# Side-chain substitutions in a nanobody designed against a LysR family regulator

The target was a LysR family transcriptional regulator from Hyphomicrobiales, possibly a single domain of it. The site was largely helical and mixed charged with hydrophobic side chains.

Target sequence: MAALVQTLAVAEHLNFRHAANALGIAQSSVSARVKALEEDLGILLFERHARGVRLTEAGRHFIEQVATGIDQLDHAVRTAGMAGCASASMP

Starting nanobody: QVQLVESGGGLVQAGDSLRLSCAASGRTDSLSSAAWFRQAPGKEREFVAAIRLHAGSTYYADSVRGRFTISKDNAKNTVNLRMNSLKSEDTAIYYCAATEGVPLGGIDRADRYDYWGQGTQVTVSS

Predicted starting complex, target first:
């Protein structure tokens, strides 16, 4: 689970340094945890390019599915026990 | 880089349907999410709909839920907004937006999107 948190931060920022700064931990720790997750999954999630870091095709599919799951959990928490209507809602 | 061009706007009557298209060109394989925003005269820009391009999940503002449908067409490399049961309140400039990062929360926030089209006018008369 911790490796997933670091990986999601990199996917959001597309930059290991920015993700590390957002999480308040060393960049080397972020890199190591992402690499460990890639080894566990047996796929590469990120690749280097001239503009920095990009998701691989497999990475986009995996990370977007995870993000969709997080969106649904967030929606459930936001609507639990709340009165009134939200201005926007998620599926 | 990525360029977005909207099309399909126009003048319609209340109750009519309209289909907007957002054509993407450039490095479109790096995009993760796309969205439609709109801005009515004298109002702030507001979220309409979003789609996660690889997961396929969709998101809608409450004001358009059940009337509007966002979808993508991989063959044409477009993101479309089908708008049914149009109301005068839907009158606005509609903007297509996209981003390469994966938004974790706030997919309905404009600051999450890096690329923007120039907009297409939709006018709904009574």
């Amino acid at each position: 689970m911790a490796a997933l948190v670091q990986t999601l931060a990199v996917a959001e920022h597309l930059n290991f340094r920015h993700a590390a700064n957002a999480l308040g931990i060393a960049q080397s720790s972020v890199s190591a945890r992402v690499k460990a997750l890639e080894e566990d999954l047996g796929i590469l999630l990120f690749e280097r390019h001239a503009r920095g870091v990009r998701l691989t095709e497999a990475g986009r599919h995996f990370i977007e599915q995870v993000a969709t799951g997080i969106d649904q959990l967030d929606h459930a928490v936001r609507t639990a026990g709340m009165a009134g209507c939200a201005s926007a809602s998620m599926p | 880089q990525v360029q977005l061009v909207e099309s399909g706007g126009g003048l319609v009557q209340a109750g009519d349907s309209l289909r907007l298209s957002c054509a993407a060109s450039g490095r479109t394989d790096s995009l993760s999410s796309a969205a439609w925003f709109r801005q009515a005269p004298g109002k702030e820009r507001e979220f309409v709909a979003a789609i996660r391009l690889h997961a396929g999940s969709t998101y809608y503002a409450d004001s358009v839920r059940g009337r509007f449908t966002i979808s993508k067409d991989n063959a044409k490399n477009t993101v479309n907004l089908r708008m049914n049961s149009l109301k005068s309140e839907d009158t606005a400039i509609y903007y297509c937006a996209a981003t390469e990062g994966v938004p974790l929360g706030g997919i309905d926030r404009a600051d999450r999107y890096d690329y923007w089209g120039q907009g297409t006018q939709v006018t709904v008369s009574s």

All structures and effects on binding described here were computed, and none was measured at the bench. Numbering is sequential along each chain, and residues belong to the nanobody unless marked as the target's.

## The loops facing the target helices

The first candidate, A55E with P103L, was predicted to destabilize the complex relative to the starting design. In CDR2, A55 had rested against target E64 and Q65, while P103 in CDR3 had only grazed the surface. The candidate could not be placed reliably, so repulsion between E55 and target E64 remained a conjecture.

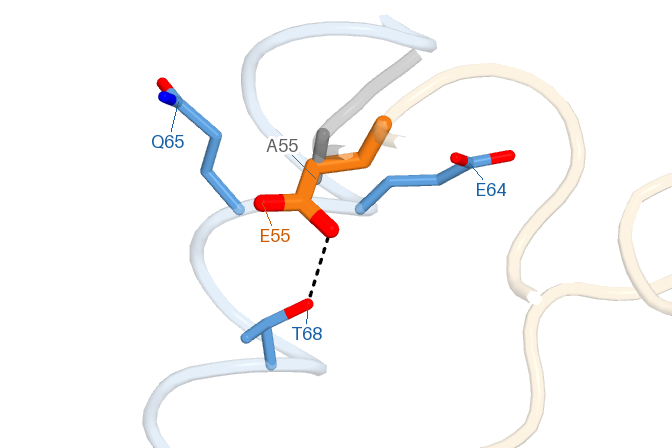
A55E near target E64, Q65 and T68, with the old side chain gray, the new one orange and target residues blue. These views use one predicted model apiece and draw its polar contacts as dashes; a bond that most other predictions lack is treated as absent in the text.

S32H with E100Y was also predicted to be destabilizing. S32 in CDR1 had lain at the edge of target E64, and E100 in CDR3 near target L14. The aromatic rings may have been hard to accommodate, but no dependable pose emerged to show this.

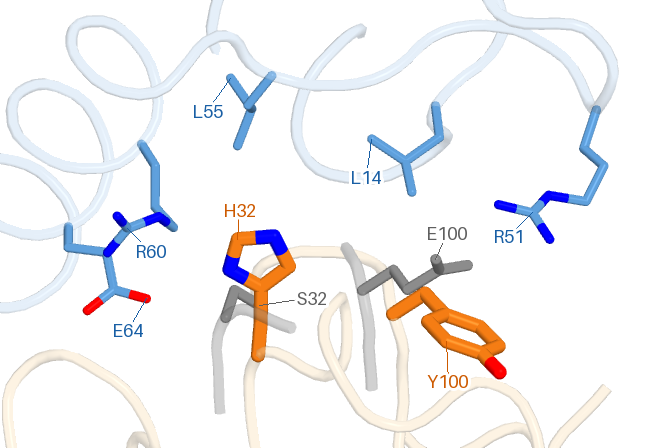
S32H and E100Y with target L14, R51, L55, R60 and E64.

For R52P with E100K, the predicted destabilization was large. R52 in CDR2 had contacted target A67 and formed a salt bridge with target D71. Proline cannot supply that charge and restricts the backbone, although the uncertain pose and the charge reversal at position 100 left the cause open.

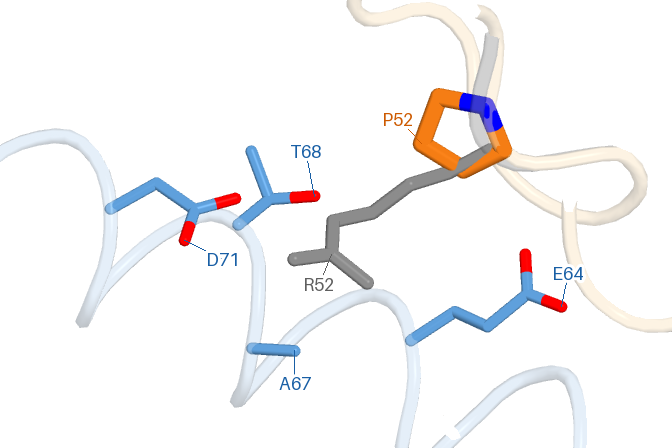
R52P laid onto the earlier design's pose, with target E64, A67, T68 and D71.

G101A with L104I, both in CDR3, was predicted to stabilize the complex. Where glycine had made only glancing contact, A101 settled against target E12 and L14. I104 kept the packing with target L8 and E12 and the backbone hydrogen bond to the latter, but lost target A67, while V102 gained target E64. A snugger, less flexible loop was a plausible explanation. This candidate became the running best.

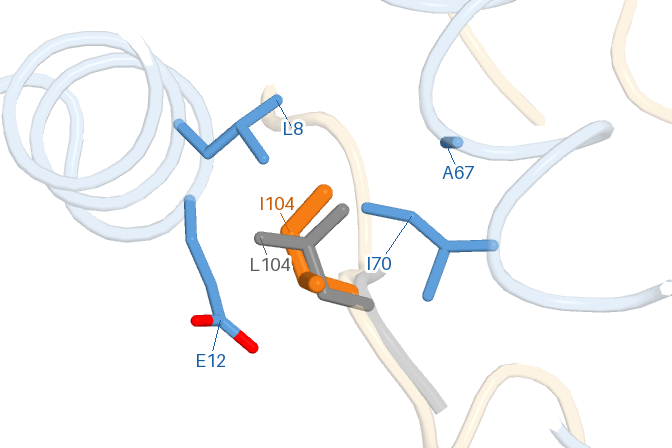
L104I with target L8, E12, A67 and I70.

Adding P103V and R112E was predicted to destabilize the complex. Position 103 stayed peripheral, but the charge reversal in CDR3 removed the salt bridge from R112 to target E12. The backbone hydrogen bond between V102 and target A11 and the contact of A101 with target L14 also disappeared, apparently outweighing a new hydrogen bond from S32 to target E64.

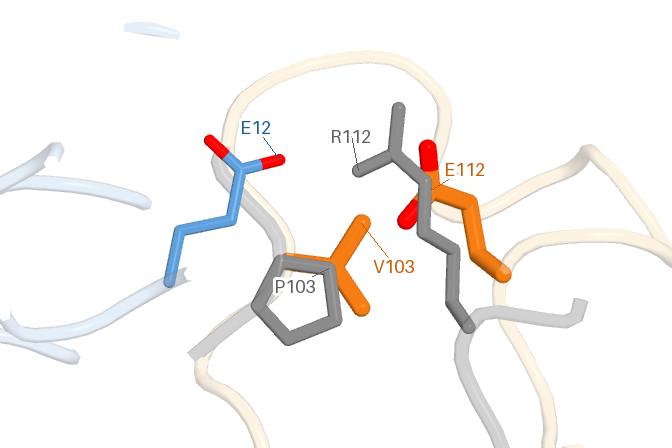
P103V and R112E beside target E12.

S32N with R112F was predicted to destabilize the complex severely, and no reliable pose was found. S32 had only skirted target L55, R60 and E64. Phenylalanine, like glutamate before it, could not form a salt bridge with target E12, which may have contributed.

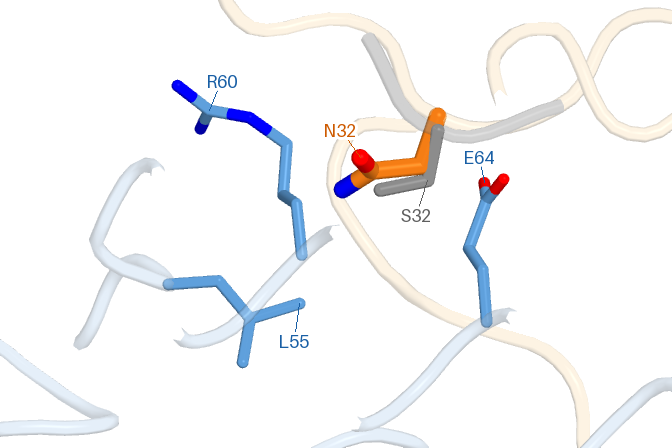
S32N with target L55, R60 and E64.

Destabilization was likewise predicted for L31D with A55Q. Position 31 in CDR1 remained marginal to target R60, while Q55 extended its packing from target E64 to Q65 and T68. Other residues seemed to pay for this: H54 lost a hydrogen bond to target E64, V102 lost packing there, and S57 lost packing with target T68.

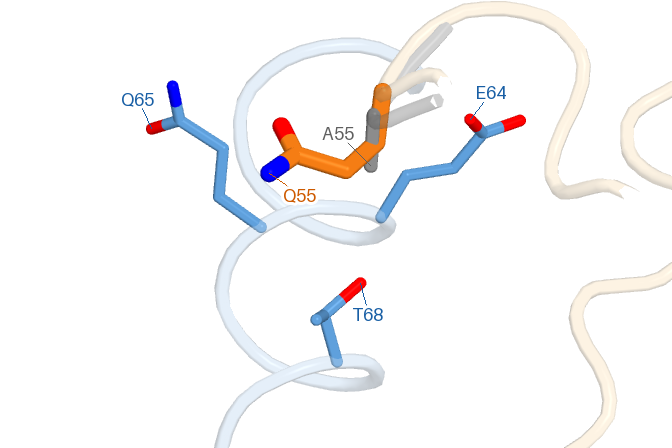
A55Q with target E64, Q65 and T68.

## Along the helix from target R60 to D74

D29S with G105R was predicted to stabilize the complex. G105 in CDR3 had scarcely reached the target, whereas arginine lay against target I70 and formed a salt bridge with target D74. Its long aliphatic stem and positive tip appeared well suited to this pair. In CDR1, S29 gave up a backbone hydrogen bond to target R60. The two effects were not separated, and both substitutions entered the running best.

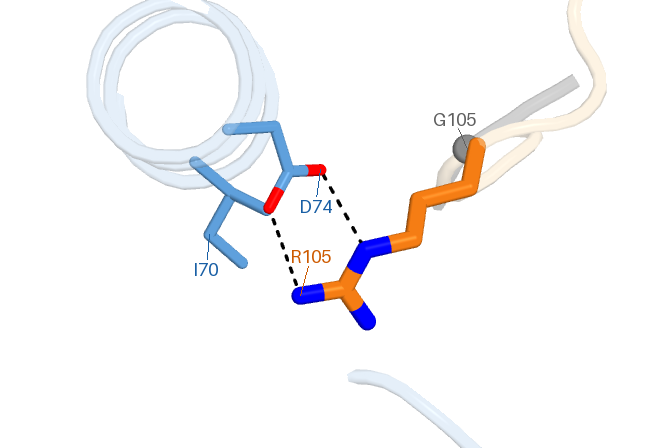
G105R with target I70 and D74.

A55Y with Y59H, both in CDR2, brought a large predicted destabilization. Y55 shifted its packing from target E64 toward T68, and H59 retained the hydrogen bond and packing with target D71. I104 gained target I70, but L53 and V102 lost their contacts with target E64. These modest changes did not explain the size of the effect.

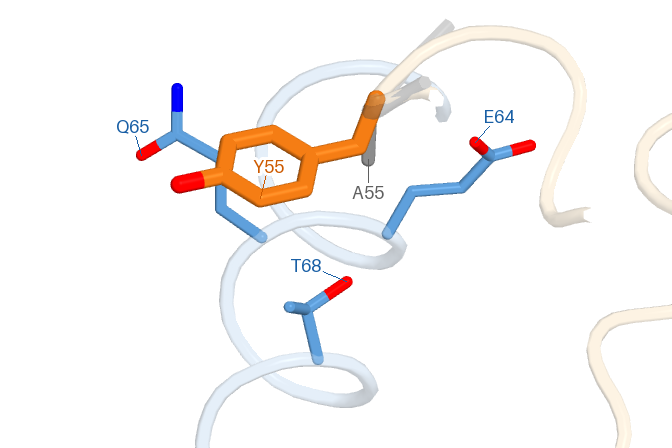
A55Y with target E64, Q65 and T68.

S32T with I104L left predicted stability essentially unchanged. T32 gained packing with target R60, while L104 kept its backbone bond to target E12 but no longer packed there. Target E64 also lost a hydrogen bond from H54 and contact with V102. Gains and losses may have cancelled, and the running best was retained.

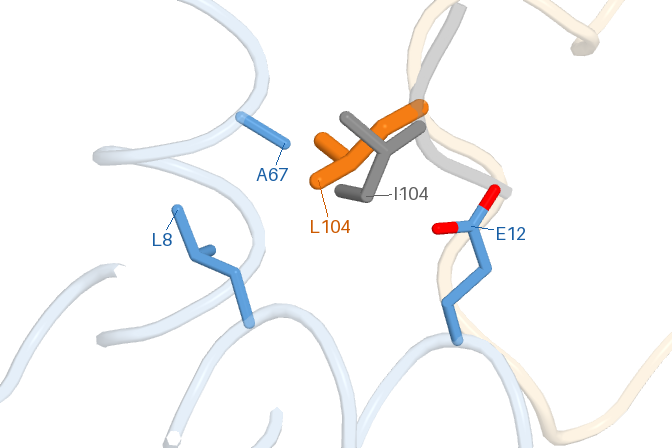
I104L with target L8, E12 and A67.

R27M with I104P was predicted to destabilize the complex strongly. M27 in CDR1 removed a positive charge near target R54, along with most of the contact. Proline, which lacks an amide hydrogen, lost the backbone bond to target E12 and traded target L8 and A67 for I70. V102 also stopped packing with target A11, suggesting a distorted CDR3.

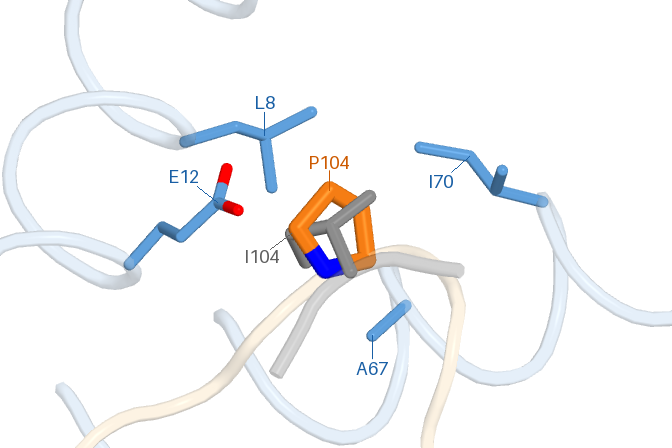
I104P with target L8, E12, A67 and I70.

Paired with A55P instead, R27M was again predicted to destabilize the complex, though less sharply. M27 hardly reached target R54. P55 lost the backbone hydrogen bond to target E64 and the contact with target Q65, consistent with a need for the amide hydrogen here.

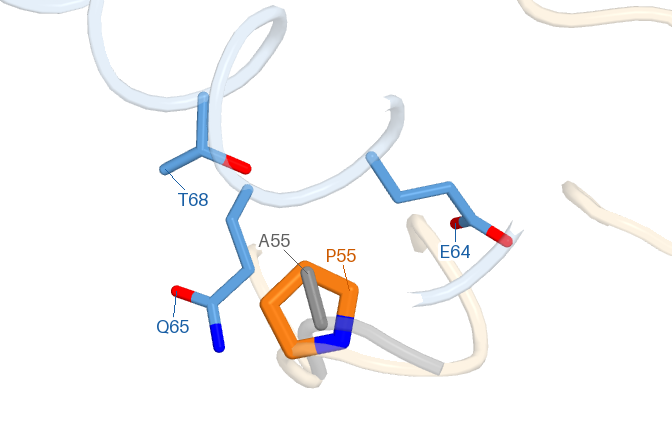
A55P with target E64, Q65 and T68.

L31Y with A55Y was predicted to be about neutral and was not carried forward. Y31 only brushed target R60, while Y55 preserved alanine's contacts and added target T68. Position 55 could evidently hold a large ring, which cast suspicion on Y59H, or the combination, in the earlier tyrosine candidate.

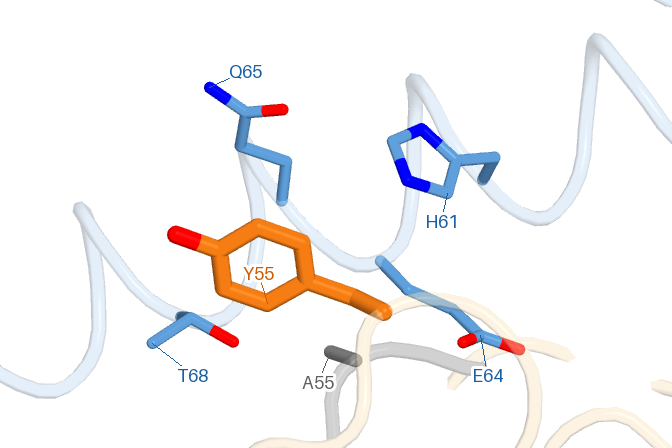
A55Y with target H61, E64, Q65 and T68.

The CDR1 pair R27N and S32G was predicted to destabilize the complex. N27 lost contact with target R54, G32 remained peripheral, and L53 lost its backbone bond to target E64. As with methionine, the packing of R27 may have been worth more than relief from charge repulsion.

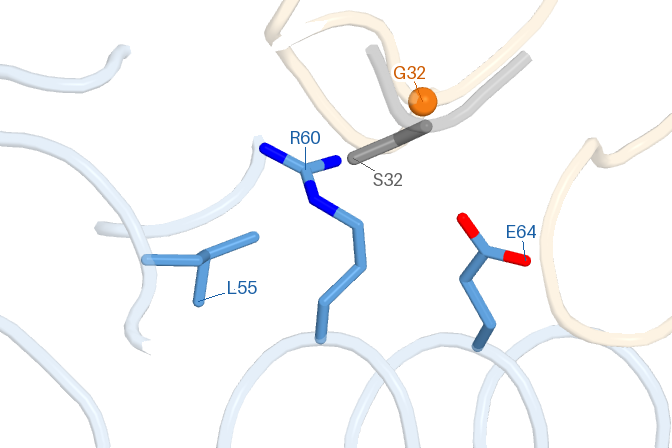
S32G with target L55, R60 and E64.

R52H with R105S was predicted to be strongly destabilizing. The salt bridges to target D71 and D74 vanished, as did these positions' packing with target A67 and I70, and L53, V102 and I104 also lost contacts. New hydrogen bonds from S105 and G106 to target E12 apparently could not replace the reach and charge of the arginines.

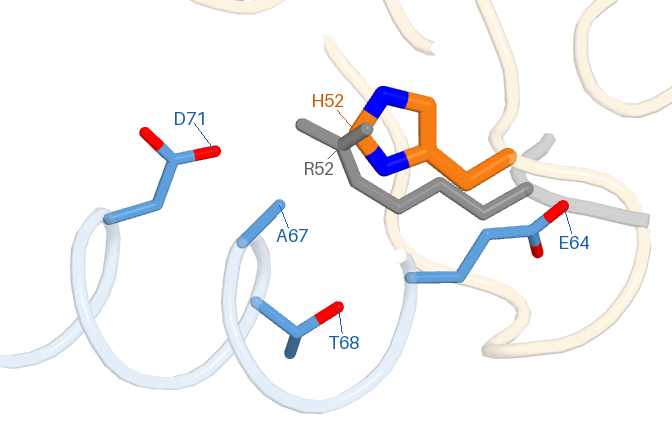
R52H with target E64, A67, T68 and D71.

S30L with A55P lowered the predicted stability of the complex. L30 in CDR1 added packing with target R54, and S32 gained a hydrogen bond to target E64. However, proline again removed the backbone bond at position 55, and H54 and S57 lost contacts, pointing to a disturbed CDR2.

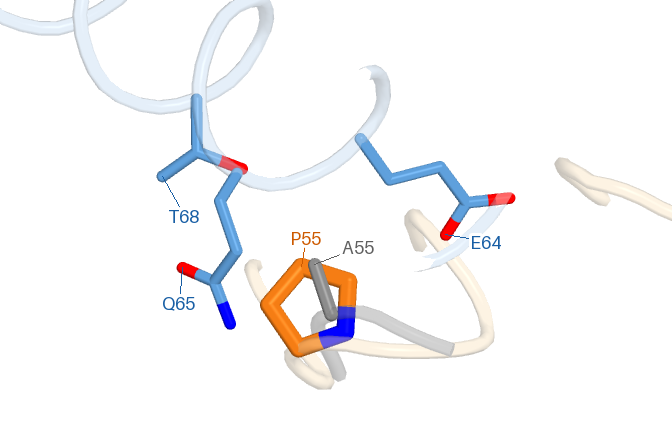
A55P beside target E64, Q65 and T68.

Y59D with R105Y was predicted to destabilize the complex greatly. The short, acidic D59 lost tyrosine's hydrogen bond and packing with target D71. Y105 still touched target I70, now joined by I104, but no longer engaged target D74. Hydrophobic contact seemed a poor exchange for partners to these aspartates.

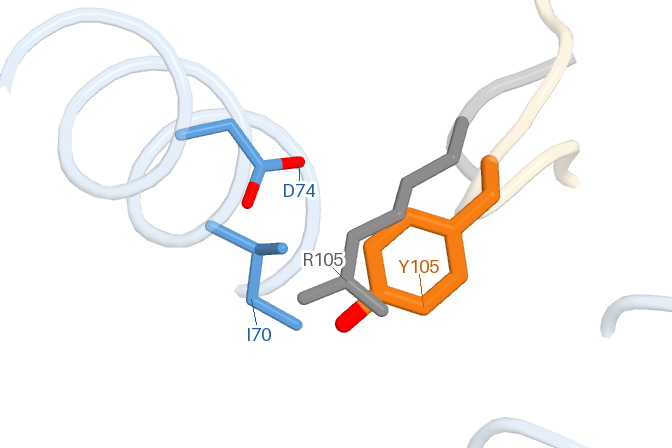
R105Y with target I70 and D74.

## Small side chains in CDR2 and CDR3

S57T with A101G made no appreciable difference to predicted stability, and the running best stood. T57 kept serine's hydrogen bond and packing with target T68, as expected of another small hydroxyl side chain. G101 loosened from target E12 and L14, and V102 lost packing with target A11, suggesting that these contacts were dispensable here.

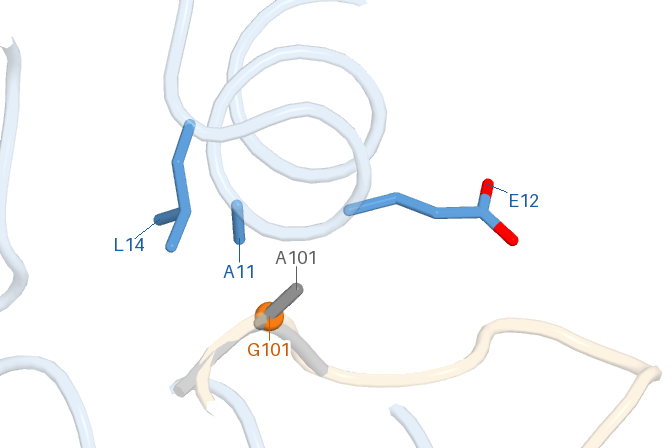
A101G with target A11, E12 and L14.

D108T with D114S was predicted to stabilize the complex and was kept. Neither CDR3 position touched the target consistently before or after, so contacts did not explain the gain. Removing negative charge may have eased repulsion from the acidic site or altered the loop's preferred shape.

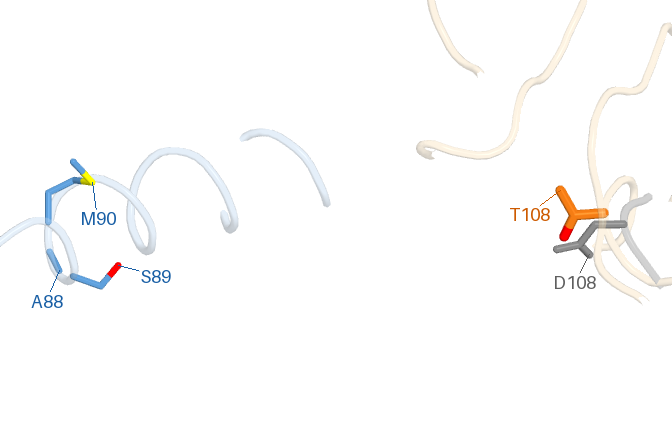
D108T with target A88, S89 and M90.

## The interface as a whole

The best design carried D29S, G101A, L104I, G105R, D108T and D114S. Its complex was predicted to be far more stable than the starting one, with moderate confidence in the modelled interface.

Final nanobody: QVQLVESGGGLVQAGDSLRLSCAASGRTSSLSSAAWFRQAPGKEREFVAAIRLHAGSTYYADSVRGRFTISKDNAKNTVNLRMNSLKSEDTAIYYCAATEAVPIRGITRADRYSYWGQGTQVTVSS

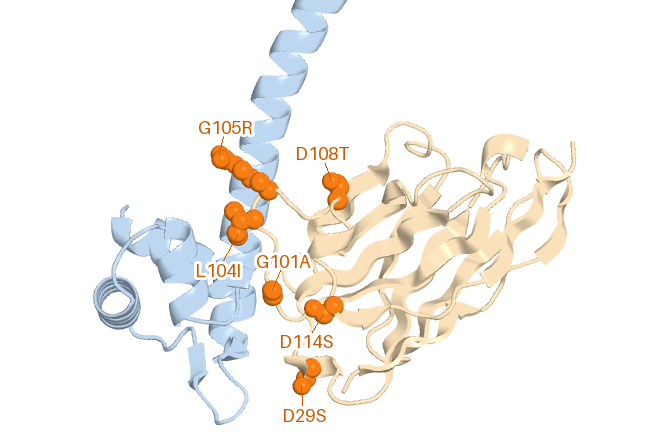
The final complex, with the target pale blue, the nanobody pale orange and side chains differing from the start as orange spheres.

Because substitutions came in pairs, preferences at single positions remained inferences. The predictions favored arginines at 52, 105 and 112, facing target D71, D74 and E12 respectively, and less negative charge elsewhere in CDR3. They also favored aliphatic packing, with V102 against target A11 and I63, and isoleucine or leucine at 104 against target L8. In CDR2, the preferred arrangement had backbone hydrogen bonds from positions 53 to 55 to target E64, a small hydroxyl side chain at 57 for target T68, and tyrosine at 59 for target D71. The predictions disfavored proline at 52, 55 or 104, acidic side chains facing the target's carboxylates, and replacement of the interface arginines, including R27 despite its like-charged neighbor.